Student: The target is the phage tail assembly chaperone protein TAC, from Bacillota.

Target sequence: MYKEIEVETQEGKKTFPFLATGTTAYRYKQCFHQDLMIALNNMEDTADDQADMTVGDKLAYIMNAQAEKKDMNKLNVESFLEWADQFDGAELFLHMRDFVSMYLGSRQTTSTPKKGVSRPTGK

Starting binder: SLKEEIELKIGEIAIKTMEKVAELAKKRSPKLEHIANRIIEKLKEIIAAGDFEALAEFGILSLKMAKKMIKEIFN

In silico complex, binder last:
């Protein structure tokens, strides 16, 4: 799933490309050493006050890097922090629903393109 | 509806809590004060749009963020 999203930066509003693919969760884990689905579940769990509230920011970084065709093996926490510094302090958090819905939508598209089942049946 | 009343209440609590965070951050952390004010603005925008499901979702996330911001202000 590909989208361009307008976000506020320190230099004004800019439009950034984001791409969610079947490899998004793998690349998230490779970059941040955390499981994306566990992090999302912990963030949504109202009883869990230890959740990483930057999951959406990190997801946005991976999806931006995928859309820009960056070398995913060179991405790390430091490059994420450098990238995130261009935004107004809360901007990525304010767009979290957009980033999470892109990721979740990409899983549905790759898994169930016709009938809402996890794999298509042949003709 | 009862569901929508609960969703609005979550949003109102999130705004009040984040207003307290902004006040605590004043003169201590301009960065955290700015973040709190941006979150308050977003919650108010969602209320004005009447998207009560979005309000509850972002309200809960905002309450969790407020707890972490308070810890950061006093650490």
């Amino acid at each position: 799933m590909y989208k361009e999203i307008e976000v506020e930066t320190q230099e004004g509003k800019k439009t950034f490309p984001f791409l969610a693919t079947g490899t998004t969760a793998y690349r998230y884990k490779q970059c941040f050493h955390q499981d994306l689905m566990i992090a999302l579940n912990n963030m949504e769990d109202t009883a869990d006050d230890q959740a990483d509230m930057t999951v959406g920011d990190k997801l946005a970084y991976i999806m931006n890097a995928q859309a820009e065709k960056k070398d995913m093996n060179k991405l790390n926490v430091e490059s994420f922090l450098e990238w995130a510094d261009q935004f107004d302090g809360a901007e990525l958090f304010l767009h979290m629903r957009d980033f999470v819905s892109m990721y979740l939508g990409s899983r549905q598209t790759t898994s169930t393109p016709k009938k809402g089942v996890s794999r298509p049946t042949g003709k | 509806s009862l569901k929508e009343e609960i969703e609005l209440k979550i949003g109102e609590i999130a705004i009040k809590t984040m207003e307290k965070v902004a006040e605590l951050a004043k003169k201590r952390s301009p960065k955290l004060e700015h973040i709190a004010n941006r979150i308050i603005e977003k919650l108010k925008e969602i209320i004005a749009a009447g998207d009560f499901e979005a309000l509850a979702e972002f309200g809960i996330l905002s309450l969790k963020m407020a707890k972490k911001m308070i810890k950061e202000i006093f650490n």

The structures and every effect on binding discussed here come from computer prediction, not from measurement.

The first step makes the mutation Glu57Gln. In the baseline, Glu57 on the binder's helix 3 forms a salt bridge with the target's Arg97. What happens without the charge?

Tutor: The mutation is expected to hurt. The model no longer settles on a trustworthy arrangement, so no new contacts can be read. Glutamine is close in size but neutral, so the likely loss is the charge pairing with Arg97. Glu57 stays.

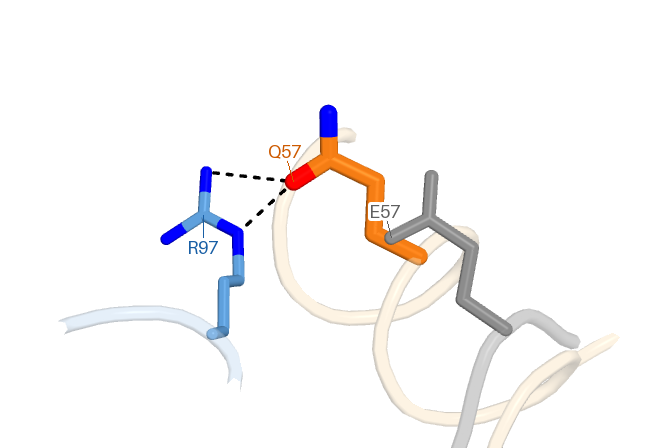
Close-up of Glu57Gln beside the target's Arg97, with the old side chain gray, the new one orange and the target blue. In every panel, a dashed line is a polar contact in that particular model; the text counts only contacts that most of the models share.

Student: The next step is Ile39Ala/Lys64Ile/Lys71Gln. On helix 2, Ile39 rests against target Phe93. On helix 3, Lys64 hydrogen-bonds to the backbone of target Asn42, Met43 and Asp45 and lies against Met53, while Lys71 has no lasting target contact.

Tutor: Together, these are expected to hurt, and the baseline is unchanged. Again the pose is too uncertain to show what replaces the old contacts. Alanine offers Phe93 less surface, and isoleucine's side chain cannot hydrogen-bond to a backbone. Either could matter, but the step cannot say which mutation does the damage.

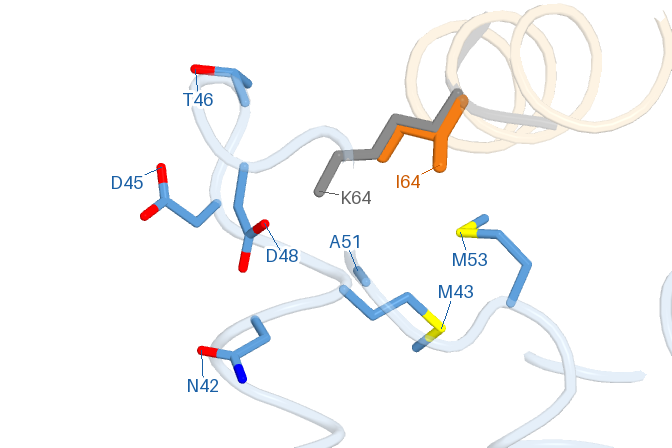
Close-up of Lys64Ile laid onto the earlier design's pose, near target residues Asn42, Met43, Asp45 and Met53.

Student: Now Phe58Lys, also on helix 3. The phenylalanine sits against target Phe93 and Leu94.

Tutor: This one, too, is expected to hurt, so Phe58 remains. No dependable pose emerges. The probable reason is polarity: a charged lysine is a poor substitute for an aromatic ring against two greasy target residues.

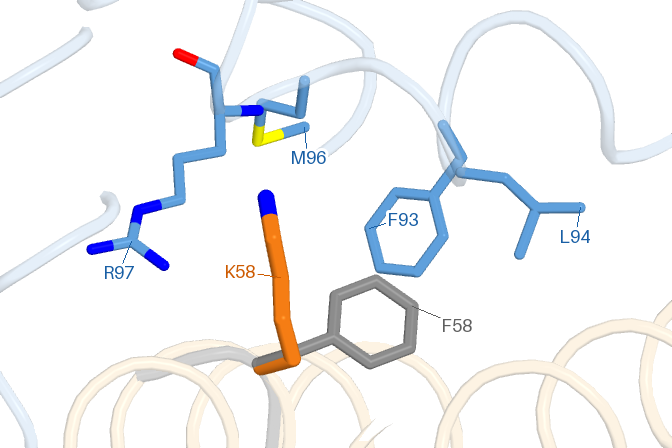
Close-up of Phe58Lys laid onto the earlier design's pose, near target residues Phe93 and Leu94.

Student: What about Ala54Arg, near the start of helix 3? The alanine only grazes target Arg97.

Tutor: Expect it to hurt; the baseline keeps Ala54. The new arginine's position is not predicted with confidence, but it would bring a positive charge towards a positively charged target residue, and repulsion is a reasonable suspicion.

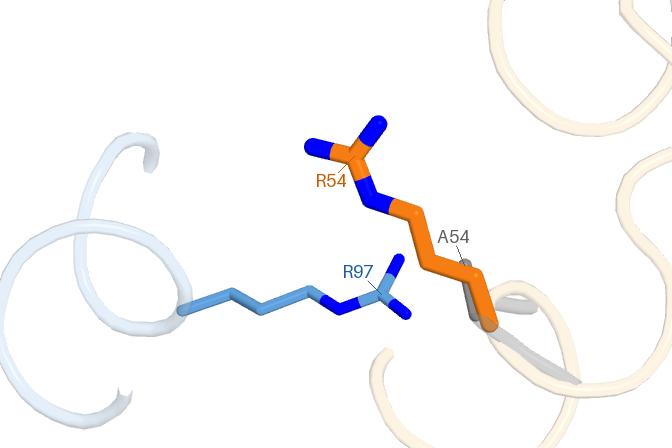
Close-up of Ala54Arg near the target's Arg97.

Student: The step after that is Leu61Tyr. Leu61, on helix 3, lies against target Met43 and Phe93.

Tutor: That mutation is expected to help, and Tyr61 joins the baseline. It keeps both contacts, adds Met96 and hydrogen-bonds to target Glu44. Elsewhere, Lys64 loses its hydrogen bond to the backbone of Met43, and Lys68 loses one to the backbone of Ala51. Tyrosine probably suits this spot because it pairs a broad aromatic ring with a polar hydroxyl.

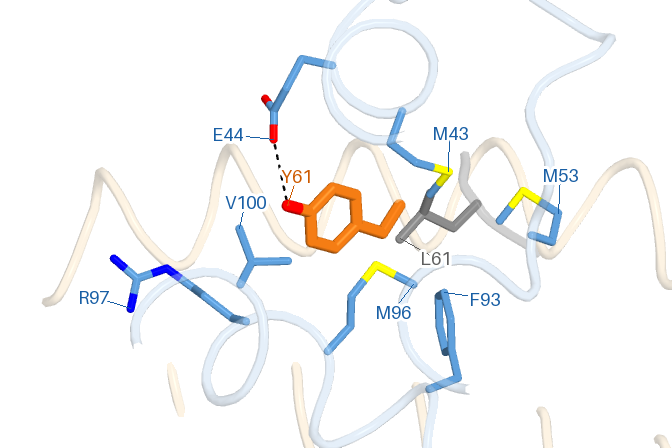
Close-up of Leu61Tyr among target residues Met43, Glu44, Phe93 and Met96.

Student: With Tyr61 in place, the next mutation is Ser62Ala. Its neighbour Ser62 merely brushes target Phe93.

Tutor: Small as it looks, the swap is expected to hurt badly, and Ser62 stays. The model loses confidence in the whole arrangement. Alanine lacks serine's hydroxyl, but such a slight contact doesn't explain so large an effect.

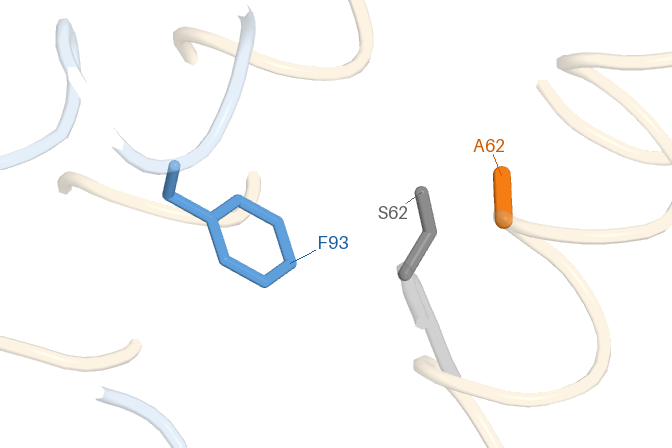
Close-up of Ser62Ala near the target's Phe93.

Student: Then Met65Leu, further along helix 3. Met65 nestles against target Met53 and Phe93, and leucine is nonpolar too.

Tutor: Even so, a large loss is expected, and the baseline retains Met65. There is no reliable pose to compare. Since both side chains are nonpolar, greasiness alone can't be the answer; methionine's longer, unbranched shape may fit better, though that is only a guess.

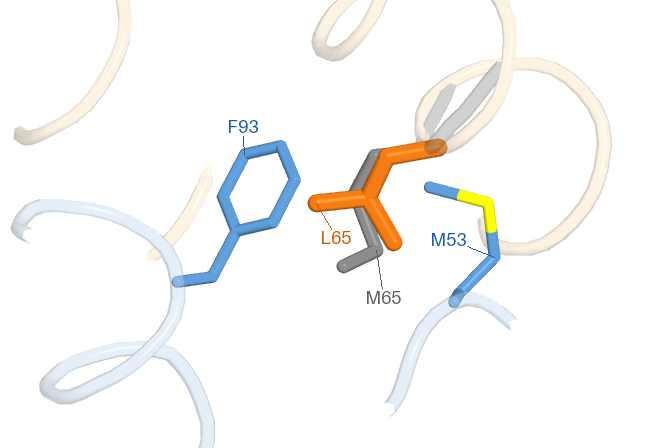
Close-up of Met65Leu laid onto the earlier design's pose, near target residues Met53 and Phe93.

Student: The following step is Leu32Tyr on helix 2, where the leucine has no lasting contact with the target.

Tutor: It is expected to help, so Tyr32 is carried forward. The tyrosine doesn't make a lasting target contact either. Around it, binder Arg38 now also rests against target Ala90, while binder Lys67 loses a salt bridge with target Asp49. Those shifts point both ways, so the contacts don't explain the gain.

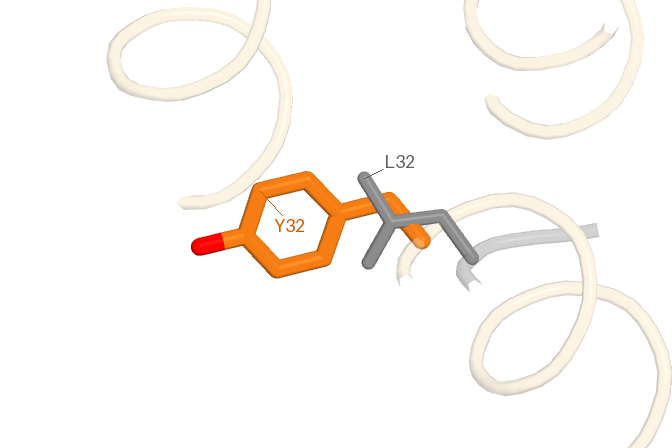
Close-up of Leu32Tyr, with no target residue close enough to be drawn.

Student: Next comes another triple, Ile35His/Ile39Met/Ala54Tyr. On helix 2, Ile35 lies against target Gly89 and Ala90, and Ile39 against Phe93. On helix 3, Ala54 touches Arg97.

Tutor: The combination is expected to hurt, and none of it is kept. All three new residues touch the same target residues as before. Binder Asp51 gains a salt bridge with Arg97, and Lys64 gains contacts with Met43 and Thr46, but Arg38 loses its salt bridge with Asp88 and its contact with Ala90, and Glu57 no longer lies against Arg97. Lost charge pairing may contribute; the three mutations can't be judged separately.

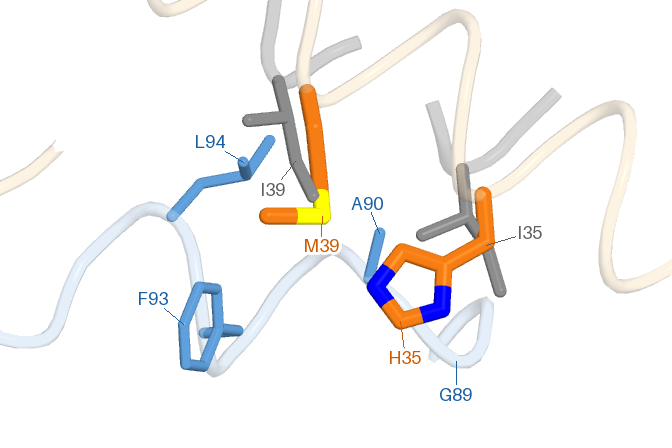
Close-up of Ile35His and Ile39Met near target residues Gly89, Ala90, Phe93 and Leu94.

Student: Suppose position 35 changes alone, as Ile35Met. The isoleucine still rests against target Gly89 and Ala90.

Tutor: Alone, this mutation is expected to help, and Met35 enters the baseline. It holds the same two contacts, and binder Lys67 regains its salt bridge with Asp49. However, His34 and Arg38 both lose their links to Asp88, and Arg38 its contact with Ala90. Methionine's flexible, nonpolar chain may suit the small residues here, but the contacts alone don't settle it.

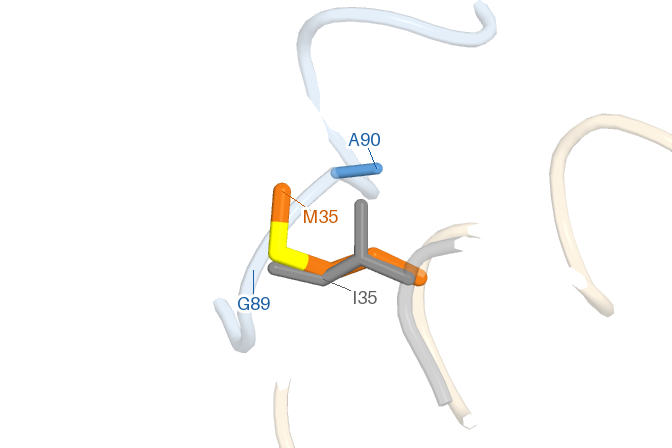
Close-up of Ile35Met near target residues Gly89 and Ala90.

Student: The next step returns to position 54 with Ala54Asp. Ala54 lies against target Arg97, so would a negative charge be welcome?

Tutor: It is expected to hurt, despite the salt bridge that Asp54 does form with Arg97. His34 and Arg38 also recover their links to Asp88, while Lys67 loses its salt bridge with Asp49. Perhaps a second acid adds little where Glu57 already pairs with Arg97, but the contacts don't fully account for the result. Ala54 stays.

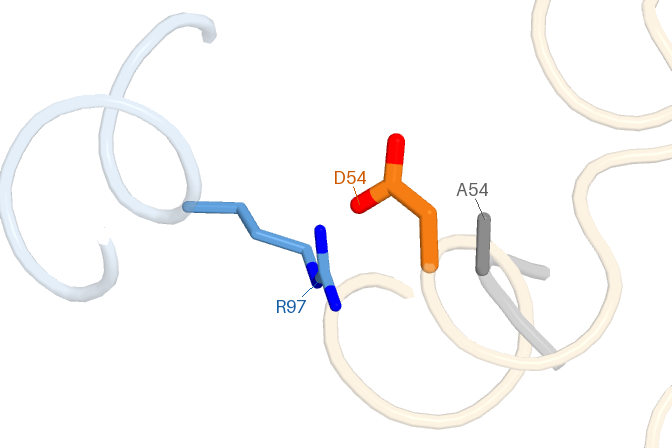
Close-up of Ala54Asp near the target's Arg97.

Student: Now Met35Leu, replacing the methionine that touches target Gly89 and Ala90.

Tutor: This is expected to hurt badly, so Met35 is retained. Leucine keeps Ala90 but loses Gly89, and binder Lys42 loses its contact with Leu94. The side chain's shape probably matters, because leucine is just as nonpolar as the isoleucine that held both contacts earlier.

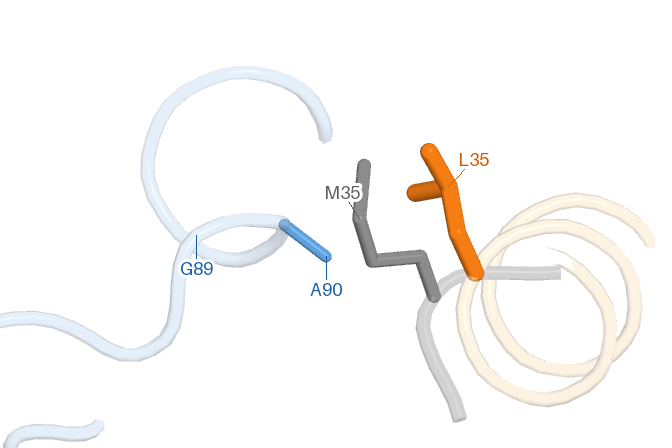
Close-up of Met35Leu near target residues Gly89 and Ala90.

Student: The step that follows is Lys9Ser/Leu63Ile/Lys64Gln. Lys9 on helix 1 and Leu63 on helix 3 have no lasting target contact. Lys64 hydrogen-bonds to the backbone of target Asn42, Asp45 and Asp48, and rests against Met43 and Met53.

Tutor: As a set, they are expected to help, and all three are carried forward. Gln64 hydrogen-bonds to the backbone of Asn42, Met43 and Asp45, and also touches Thr46. Binder Ile60 now meets Glu44, and Lys67 trades its salt bridge with Asp49 for a hydrogen bond to the backbone of Thr46. Tyr61 loses its hydrogen bond to Glu44. Glutamine can hydrogen-bond without carrying a charge, which may suit this stretch, but the credit can't be divided.

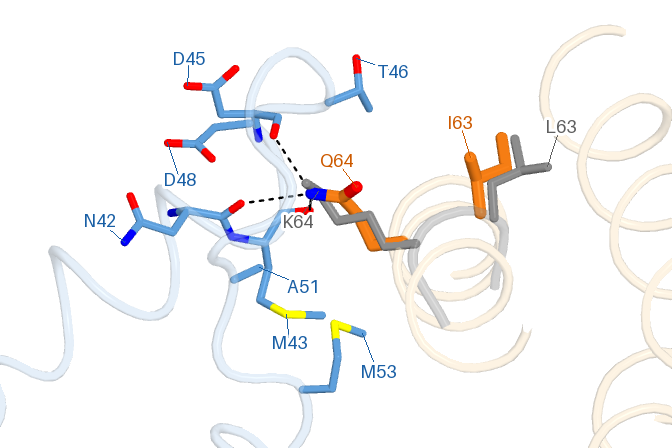
Close-up of Lys64Gln and Leu63Ile near target residues Asn42, Met43, Asp45, Thr46 and Met53.

Student: Ile60 on helix 3 now rests against target Glu44. What does Ile60Gln do?

Tutor: It is expected to hurt, and Ile60 stays. The glutamine makes no lasting target contact, so the touch on Glu44 disappears. Swapping a nonpolar side chain for a polar one may cost some of the packing here.

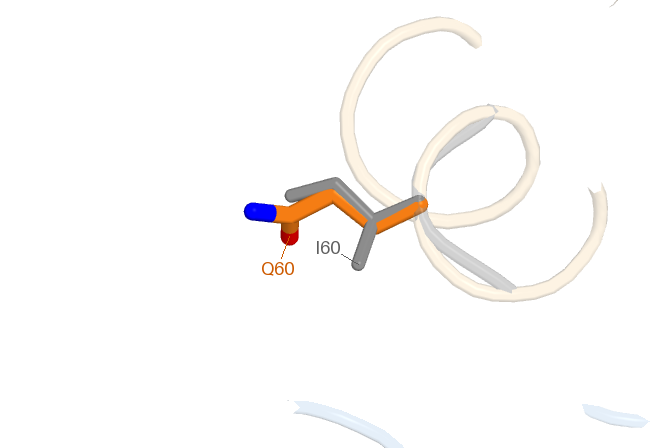
Close-up of Ile60Gln, with the old binder laid onto the new pose and no target residue close enough to be drawn.

Student: Then Glu12Leu/Glu53Lys/Ser62Ala. Glu12 on helix 1 and Glu53 on helix 3 have no lasting target contact, and Ser62 just grazes Phe93.

Tutor: A heavy loss is expected, and the baseline stands. The pose becomes unreliable. Two of the mutations replace a negative charge, but old contacts this sparse don't explain the damage or show which mutation causes it.

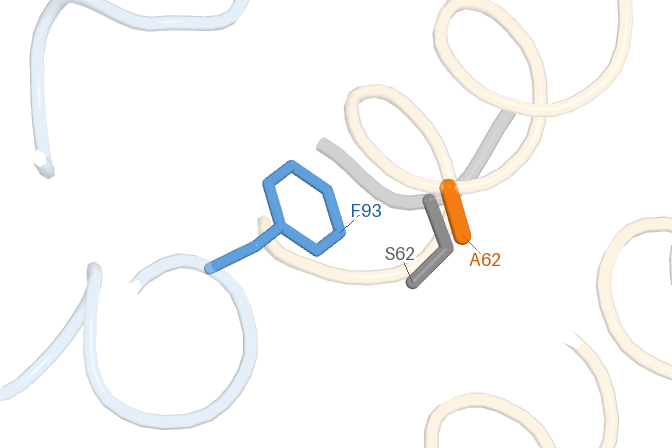
Close-up of Ser62Ala, from the triple mutation, near the target's Phe93.

Student: And Ser62Ala by itself in this baseline, with the same light touch on Phe93?

Tutor: By itself it is still expected to hurt, so the serine remains. Alanine brushes Phe93 just as lightly, which leaves the contacts silent on the cause. The missing hydroxyl is the obvious chemical difference, but its role is unclear.

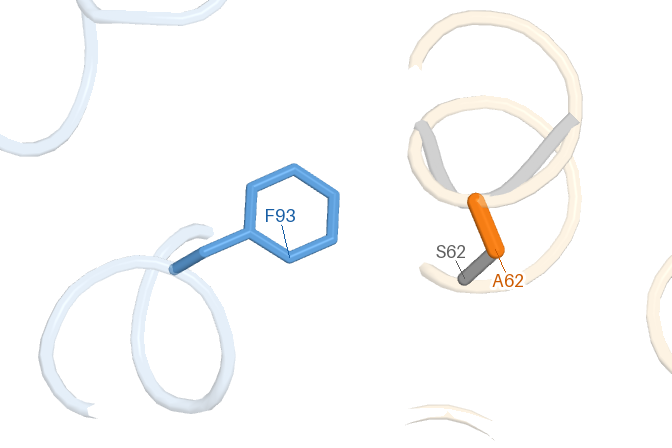
Close-up of Ser62Ala alone, near the target's Phe93.

Student: So which design finishes as the overall best?

Tutor: The one carrying Leu61Tyr, Leu32Tyr, Ile35Met and Lys9Ser/Leu63Ile/Lys64Gln. It is predicted to bind far better than the start, with a confidently modelled interface.

Final binder: SLKEEIELSIGEIAIKTMEKVAELAKKRSPKYEHMANRIIEKLKEIIAAGDFEALAEFGIYSIQMAKKMIKEIFN

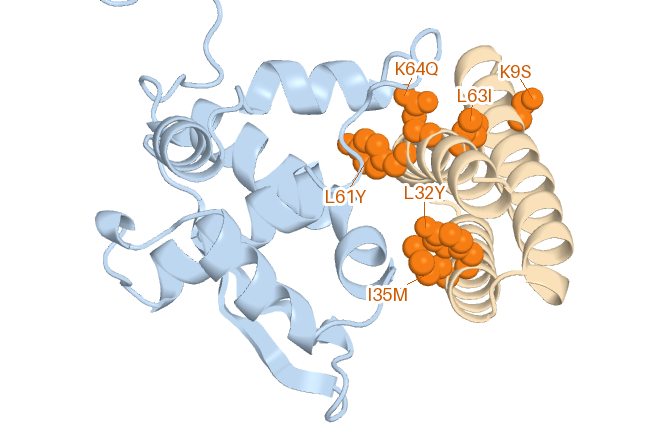
The whole final complex, with the target pale blue, the binder pale orange and the side chains that differ from the start shown as orange spheres.

Student: What does this target want from a binder?

Tutor: The predictions favor a greasy centre with matched charges around it. Target Phe93, Leu94, Met43 and Met53 call for nonpolar or aromatic side chains: Phe58, Tyr61 and Met65, with Ile39 alongside. Lysine at 58 and leucine at 65 are best avoided. Position 35, facing Gly89 and Ala90, favors methionine over isoleucine, and leucine least.

Near Arg97, the predictions favor an acid at 57 and a small, neutral alanine at 54, where both arginine and aspartate are expected to hurt. At 64, a side chain that hydrogen-bonds to the target's backbone looks useful; glutamine appears in the best design, though it arrived with two other mutations. Ile60 is better left nonpolar. Keep Ser62 and Tyr32 as well, even though their contacts don't reveal why they matter.